The target was a YpoC-like domain-containing protein from Paraliobacillus. Its site was a helical surface mixing nonpolar side chains with charged and polar ones, and the binder was an antibody Fv.

Target sequence: MQTDGKMLIEDWKKQSAIIAELFHQKAYQEARVPMEKYTKQFIHTLFILNKKEWLEGEDFLDNIQTFKYKPLNIKERIQYVIEYPHQYHCFIQLNELYKEVEKIYARAEILEKK

Starting Fv: VH: QVQLVQSGAEVKKPGSSVKVSCKASGGIFSDLQISWVRQAPGQGLEWMGWILVRFSVTNYAQKFQGRVIITADESSNTAYMELNSLKSEDTAVYYCAKHLLIVDSEGRLLLLNVLDIWGQGTMVTVSS VL: DIVLTQTPLSLPVSLGDQASISCRSSQSLLDDNGNNELHWYLQKPGQSPKLLIYKASNRASGVPDRFSGSGSGTDFTLKISRVEAEDLGVYFCSQGANGSPLTFGAGTKLELK

In silico complex, binder last:
Amino acid sequence: MQTDGKMLIEDWKKQSAIIAELFHQKAYQEARVPMEKYTKQFIHTLFILNKKEWLEGEDFLDNIQTFKYKPLNIKERIQYVIEYPHQYHCFIQLNELYKEVEKIYARAEILEKK
Amino acid sequence: QVQLVQSGAEVKKPGSSVKVSCKASGGIFSDLQISWVRQAPGQGLEWMGWILVRFSVTNYAQKFQGRVIITADESSNTAYMELNSLKSEDTAVYYCAKHLLIVDSEGRLLLLNVLDIWGQGTMVTVSS
Amino acid sequence: DIVLTQTPLSLPVSLGDQASISCRSSQSLLDDNGNNELHWYLQKPGQSPKLLIYKASNRASGVPDRFSGSGSGTDFTLKISRVEAEDLGVYFCSQGANGSPLTFGAGTKLELK
């Protein structure tokens, strides 16, 4: 689909309040499941944005550092979220990554029209 | 509108297990959070646990931890509660109930800790 | 666990009376957003519970305006301005406070004198 990356971002926006509620209820281990799901989904959005393919399970860290369209400090930030998906500050980080990539999608769409 | 329909009454012997089904219709099953609540004869309501269907994430009351298993099958829109090592004290009506879901103007899903739609209940009798 | 204490346990009424049921919580139910996580259900004989009031004062869909909820923190009240026959049954309060298992009050039976 032409807009697969944007649809993945919209899915995060729809579901993020439920995940925040898991942390608020102190269901930290339960939060790992959606956190891991949406971390993989974020990586997909980044590859789609840069017109690259990623198969889940493949190494990606060297690739994303070379991408034209990416959040600042993406390698360290995504590694942190991957390592600690049960911690609330990693939910905050993932949410910021999604907000940043949404803005980058909008900017990239404008630039590529020209 | 979501509707919840439960499986029929069961008579069980002590030491056995029971698995009660709760079929949902209307709405989107993946968006549901479903709790199980029981009511012993002449007594009040006791929360057992919930499942957040989309992620298959469960949370159990400490009293039932280790004896209860709550699952959901998205292909049949059905949630299940299995209670193991039954005792006569487990004789009760078992309800499934969904958590109140609010969809805001931006499309965000908010699940509240309040039960707005209940199944009809399933009587489970444990006797020797 | 948060304990909810309902009073009275039995409330005899005549049709048309005003009824008032109290629920007291062992801990404050006021959350960080200013919401009271206290809810009310009615269970008619032979039926499953039905939601009446959520977050202390909000009527659920289809609930008549003769039902009202009030209170904050630890003390909550359900009022019925004019009791009708369809209102008879057992009323339960319930709490949904964050980080706690859901719990219910013991119930108040609203019955005819």

Binder residues carry H: for the heavy chain or L: for the light chain, and target residues have no prefix. Numbering is sequential along each chain and follows no antibody scheme. All structures and binding effects were computed, not measured.

At the start, CDR-H2 lay against Q15, I18, L22, E30, V33, P34, K37 and Y38. CDR-H3 met K14 and I18, and CDR-L3 hydrogen-bonded to H24. Each mutant was built on the running best and compared with it.

## Mutant 1: H:L110I

H:L110, in CDR-H3, only grazed A17. With H:L110I, computed binding went up, and this mutant became the running best. The isoleucine touched A17 just as lightly, so the contacts did not explain the gain.

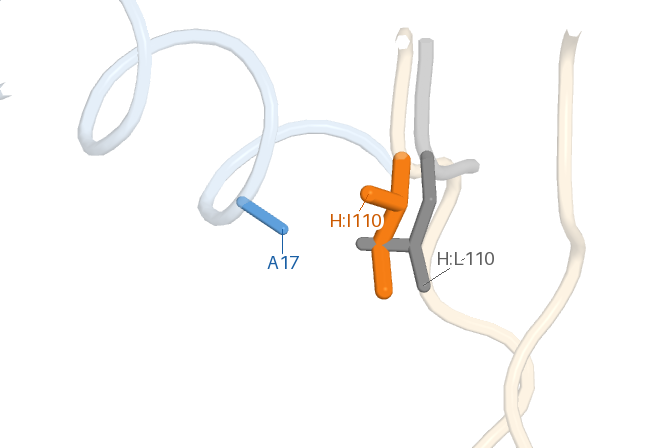
H:L110I is shown beside A17, with the old side chain in gray, the new one in orange and target residues in blue. Each close-up shows one of several predicted models, with close polar atoms joined by dashes; only those that persist from model to model count as bonds in the text.

## Mutant 2: H:V57Y

H:V57, in CDR-H2, rested against E30 and V33. Substituting tyrosine was expected to reduce affinity sharply, and the change was dropped. The complex could no longer be modelled with confidence. A plausible reading was that the space beside V33 suited a compact side chain and could not take a long aromatic one.

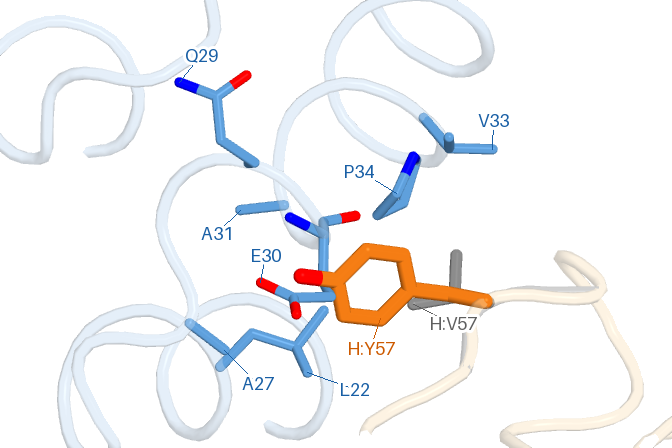
H:V57Y is laid onto the earlier design's pose, near L22, E30, V33 and P34.

## Mutant 3: H:L109M

H:L109, in CDR-H3, packed against K14 and I18 and shared a backbone-to-backbone hydrogen bond with K14. The methionine mutant was predicted to bind more weakly and was set aside. It kept both interactions with K14 but lost I18, while H:N113 gained a hydrogen bond to Q25. The flexible, unbranched side chain may have fitted less snugly against I18.

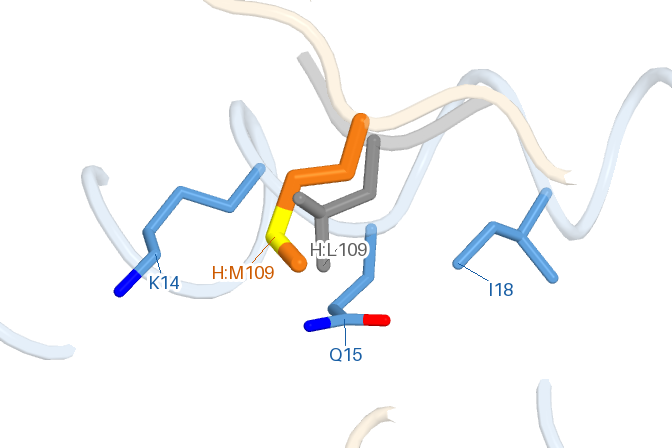
H:L109M is shown with K14, Q15 and I18.

## Mutant 4: H:R108G + H:L109I

H:R108 lay against A17, next to H:L109 and its contacts with K14 and I18. Changing them to glycine and isoleucine gave a predicted loss, so neither was kept.

The glycine only brushed K13, K14 and A17. The isoleucine retained the packing and made backbone hydrogen bonds to both K14 and I18. Elsewhere, H:W50 met E30, and H:R54 hydrogen-bonded to Q15 but came close to the like charge of K14. That repulsion, the reduced A17 packing or a looser loop could have outweighed the new bonds, but the two substitutions could not be judged separately.

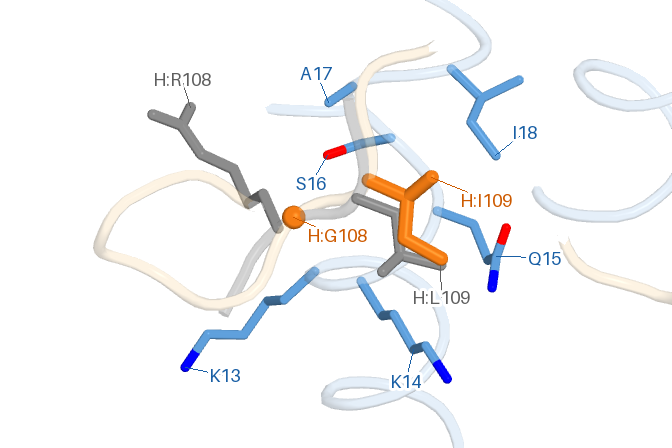
H:R108G + H:L109I is shown with target residues K13 through I18.

## Mutant 5: H:F55Y

The ring of H:F55, in CDR-H2, sat against P34, K37 and Y38. Computed binding fell steeply with tyrosine, and the running best stood. No reliable pose emerged. Since tyrosine adds only a hydroxyl, the likely problem was a polar group at the ring tip that lacked room or a hydrogen-bonding partner.

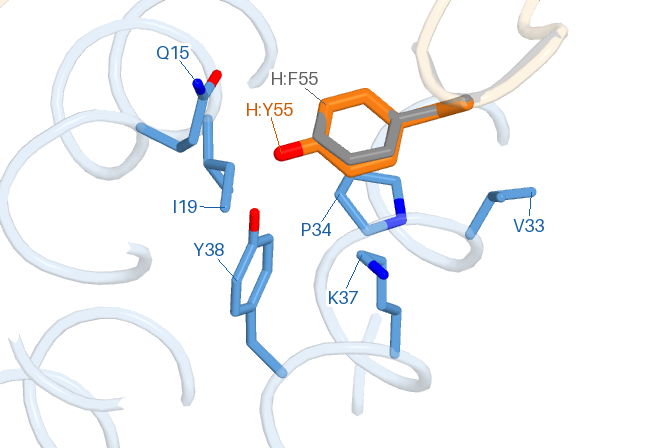
H:F55Y is overlaid on the earlier design's pose, among Q15, I19, P34, K37 and Y38.

## Mutant 6: H:R54N + L:G99D

H:R54 packed against Q15, and L:G99, in CDR-L3, formed a backbone hydrogen bond with Q25. With asparagine and aspartate in their places, the mutant came out far behind in the prediction and was discarded. Its placement on the target was uncertain. Asparagine may have been too short to cover Q15, or aspartate may have brought an unwelcome charge near Q25.

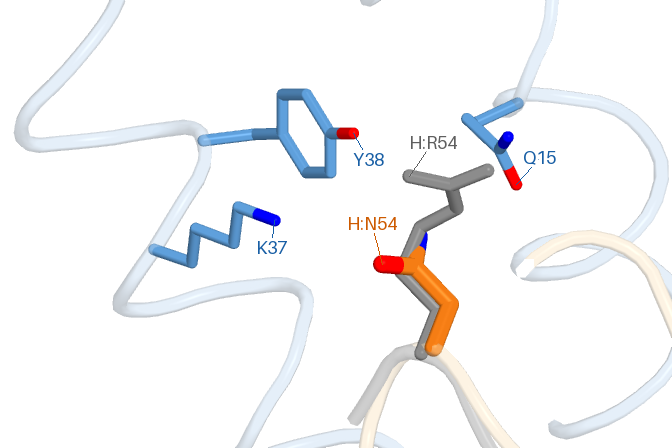
H:R54N is shown with Q15, K37 and Y38.

## Mutant 7: H:L52Y + H:R54L

H:L52 covered the nonpolar pair I18 and L22, while H:R54 lay on Q15. Introducing tyrosine and leucine brought a large predicted loss, and the pair was not retained. The model gave no dependable arrangement of the complex. Crowding at I18 and L22 and removal of the long arginine were both possible causes.

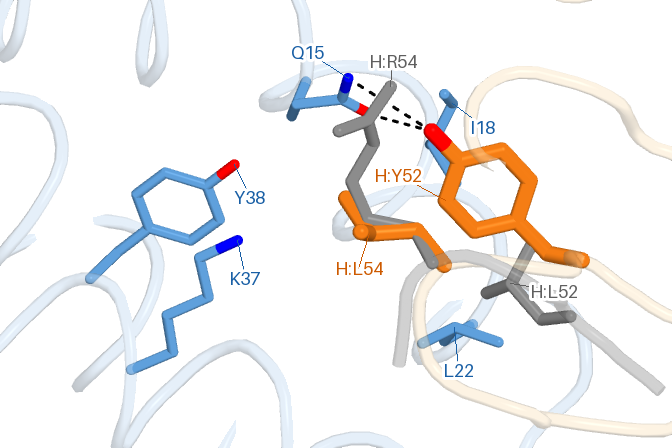
H:L52Y + H:R54L is shown with Q15, I18, L22, K37 and Y38.

## Mutant 8: H:L109N

Here H:L109, which packed on K14 and I18 and bonded to the K14 backbone, became asparagine. The substitution was expected to enhance affinity and joined H:L110I in the running best.

All three interactions persisted, so the contacts offered no clear explanation. Like leucine, and unlike methionine or isoleucine, asparagine branches at its gamma carbon. That shape may have mattered more than hydrophobicity, with the amide perhaps better suited to the surroundings of a lysine.

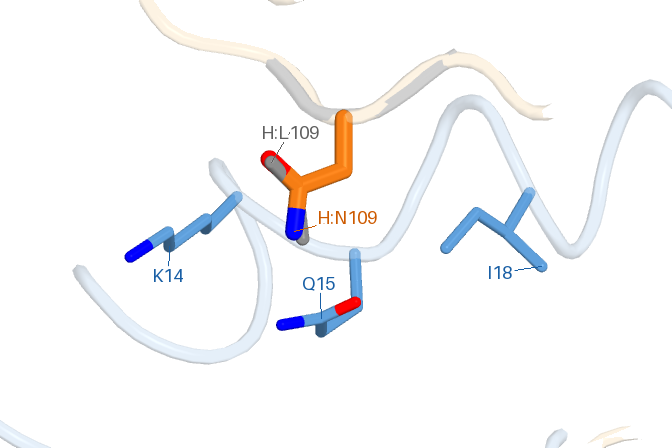
H:L109N is shown with K14, Q15 and I18.

## Mutant 9: H:L52Y

H:L52, in contact with I18 and L22, was now changed to tyrosine on its own. This mutant was predicted to bind much more weakly, and leucine stayed. The tyrosine still met I18 and hydrogen-bonded to Q15, but it lost L22. The new bond apparently could not replace a close aliphatic fit across both residues. This substitution might also have been enough to cause the predicted loss in mutant 7.

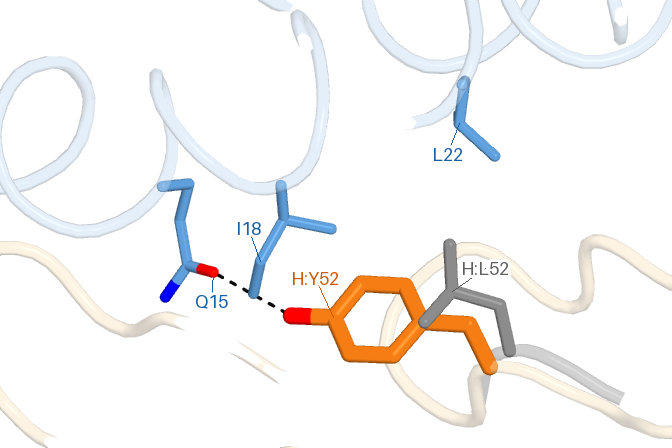
H:L52Y is shown with Q15, I18 and L22.

## Mutant 10: L:D32N

L:D32, in CDR-L1, made only glancing contact with H24. Asparagine left computed binding essentially unchanged and was not adopted. It had no persistent contact with the target, which suggested that neither the negative charge nor the light touch on H24 contributed much.

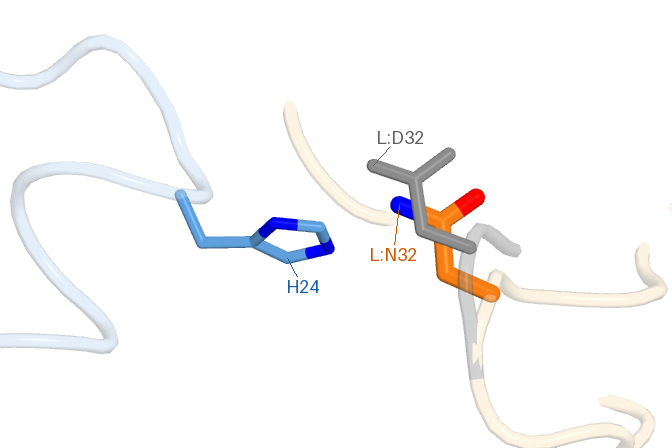
L:D32N is shown near H24.

## Mutant 11: H:F55W + L:D32Q

H:F55 packed against P34, K37 and Y38, whereas L:D32 just reached H24. With tryptophan and glutamine, the mutant came out ahead in the prediction, and both substitutions entered the running best.

Tryptophan kept the phenylalanine's partners and added Q15, I18 and I19. Glutamine merely skimmed E21 and H24. The broader packing made tryptophan the likelier contributor, although it was never tested alone. The result also argued against bulk as the problem with H:F55Y, since indole is larger still but has no projecting hydroxyl.

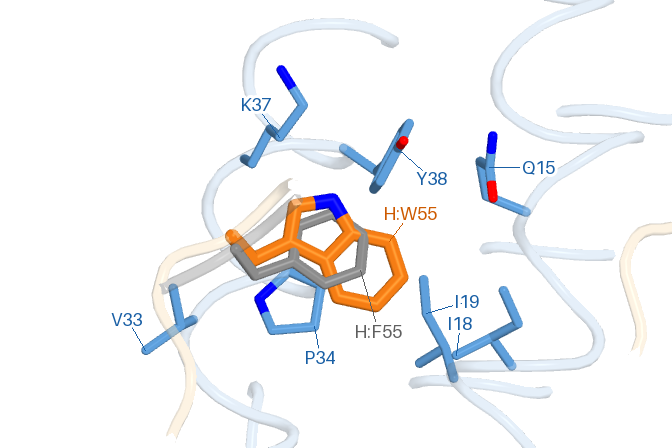
H:F55W is shown among Q15, I18, I19, P34, K37 and Y38.

## Mutant 12: H:R54N + H:R108Y

H:R54 and H:R108 rested on Q15 and A17, respectively. Replacing them with asparagine and tyrosine sent computed binding far down, and both arginines stayed. The binder's position could not be predicted reliably. This matched the other mutants lacking H:R54 and hinted that the arginine mattered, though each had carried a second substitution.

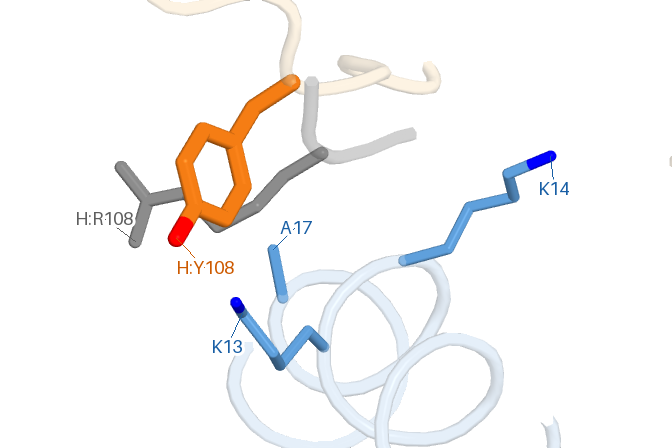
H:R108Y is laid onto the earlier design's pose, beside K13, K14 and A17.

## Mutant 13: H:L111I

H:L111, in CDR-H3, packed against I18. Isoleucine produced no clear predicted gain or loss, so leucine was retained. The I18 contact remained, suggesting that either branched nonpolar side chain could serve here.

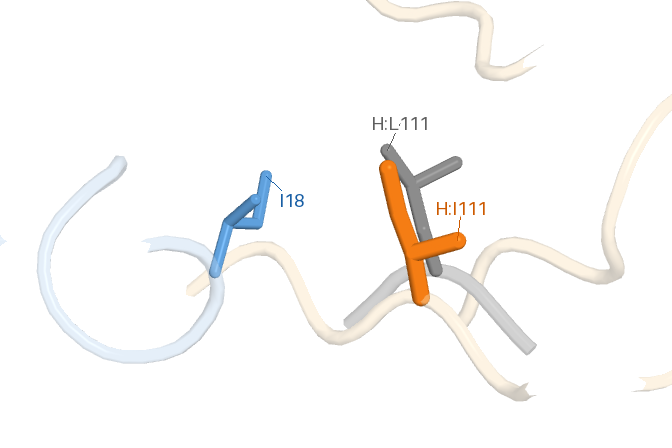
H:L111I is shown with I18.

## Mutant 14: H:R108H + L:G99F

In the running best, H:R108 lay against A17, and L:G99 made only faint contact with Q25. The mutant bearing histidine and phenylalanine came out about level in the prediction and was not carried forward. Histidine preserved the A17 contact, and phenylalanine spread over Q25, K26 and A27. Either the extra packing was worth little or the two substitutions offset each other.

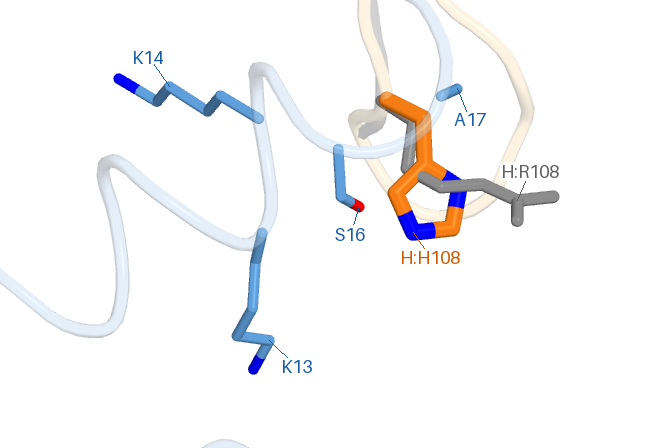
H:R108H is shown with K13, K14, S16 and A17.

## Mutant 15: H:L52T

H:L52, still spanning I18 and L22, was changed to threonine. The result was a predicted loss, and leucine was again kept. Threonine held no lasting contact with the target, probably because it was too short. Together with the tyrosine result, this pointed to a need for a medium-sized nonpolar side chain.

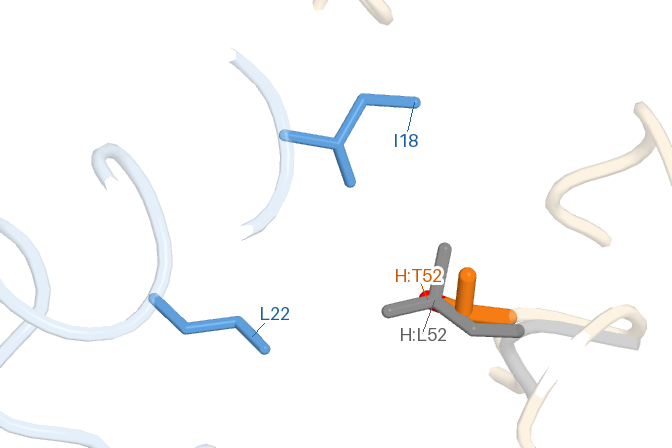
H:L52T is shown with I18 and L22.

## The overall best

Mutant 11 was the best design, carrying H:F55W + H:L109N + H:L110I + L:D32Q. It was predicted to bind far more tightly than the starting Fv, and its interface was modelled with confidence.

Final Fv: VH: QVQLVQSGAEVKKPGSSVKVSCKASGGIFSDLQISWVRQAPGQGLEWMGWILVRWSVTNYAQKFQGRVIITADESSNTAYMELNSLKSEDTAVYYCAKHLLIVDSEGRNILLNVLDIWGQGTMVTVSS VL: DIVLTQTPLSLPVSLGDQASISCRSSQSLLDQNGNNELHWYLQKPGQSPKLLIYKASNRASGVPDRFSGSGSGTDFTLKISRVEAEDLGVYFCSQGANGSPLTFGAGTKLELK

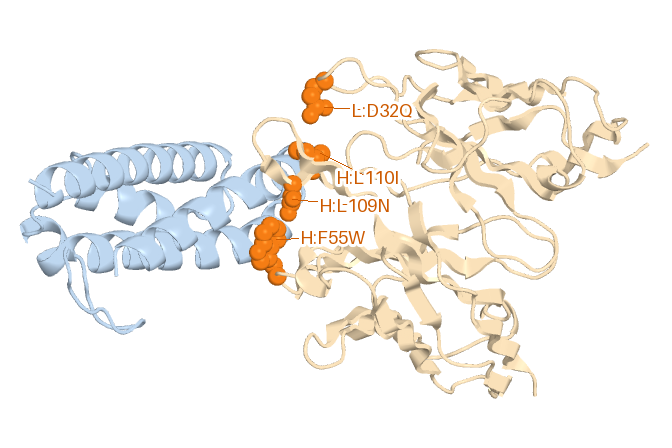
The whole final complex is shown with the target in pale blue, the binder in pale orange and the side chains that differ from the start as orange spheres.

## What the target wants

The predictions favored a heavy-chain interface centered on I18 and its neighbors. In CDR-H2, this meant a medium-sized aliphatic residue at H:52 across I18 and L22, and a compact one at H:57 against E30 and V33. At H:55 they favored a broad aromatic, with tryptophan reaching Q15, I18, I19, P34, K37 and Y38. The long H:R54 on Q15 appeared worth preserving. H:W50 on L22 and a hydrogen bond from H:N59 to E30 completed this region, though neither position was varied.

In CDR-H3, the predictions favored asparagine at H:109, which in the final model packed on K14 and kept the backbone hydrogen bond to it. They also favored isoleucine at H:110 and accepted leucine or isoleucine at H:111 against I18. Arginine at H:108 covered A17, as did histidine. The light-chain positions tested showed no clear benefit of their own.

The substitutions to avoid, by these predictions, were tyrosine at H:52, H:55 or H:57, threonine at H:52 and methionine at H:109. Extra hydrogen bonds did not ensure a predicted gain, particularly when packing on I18 or L22 was lost.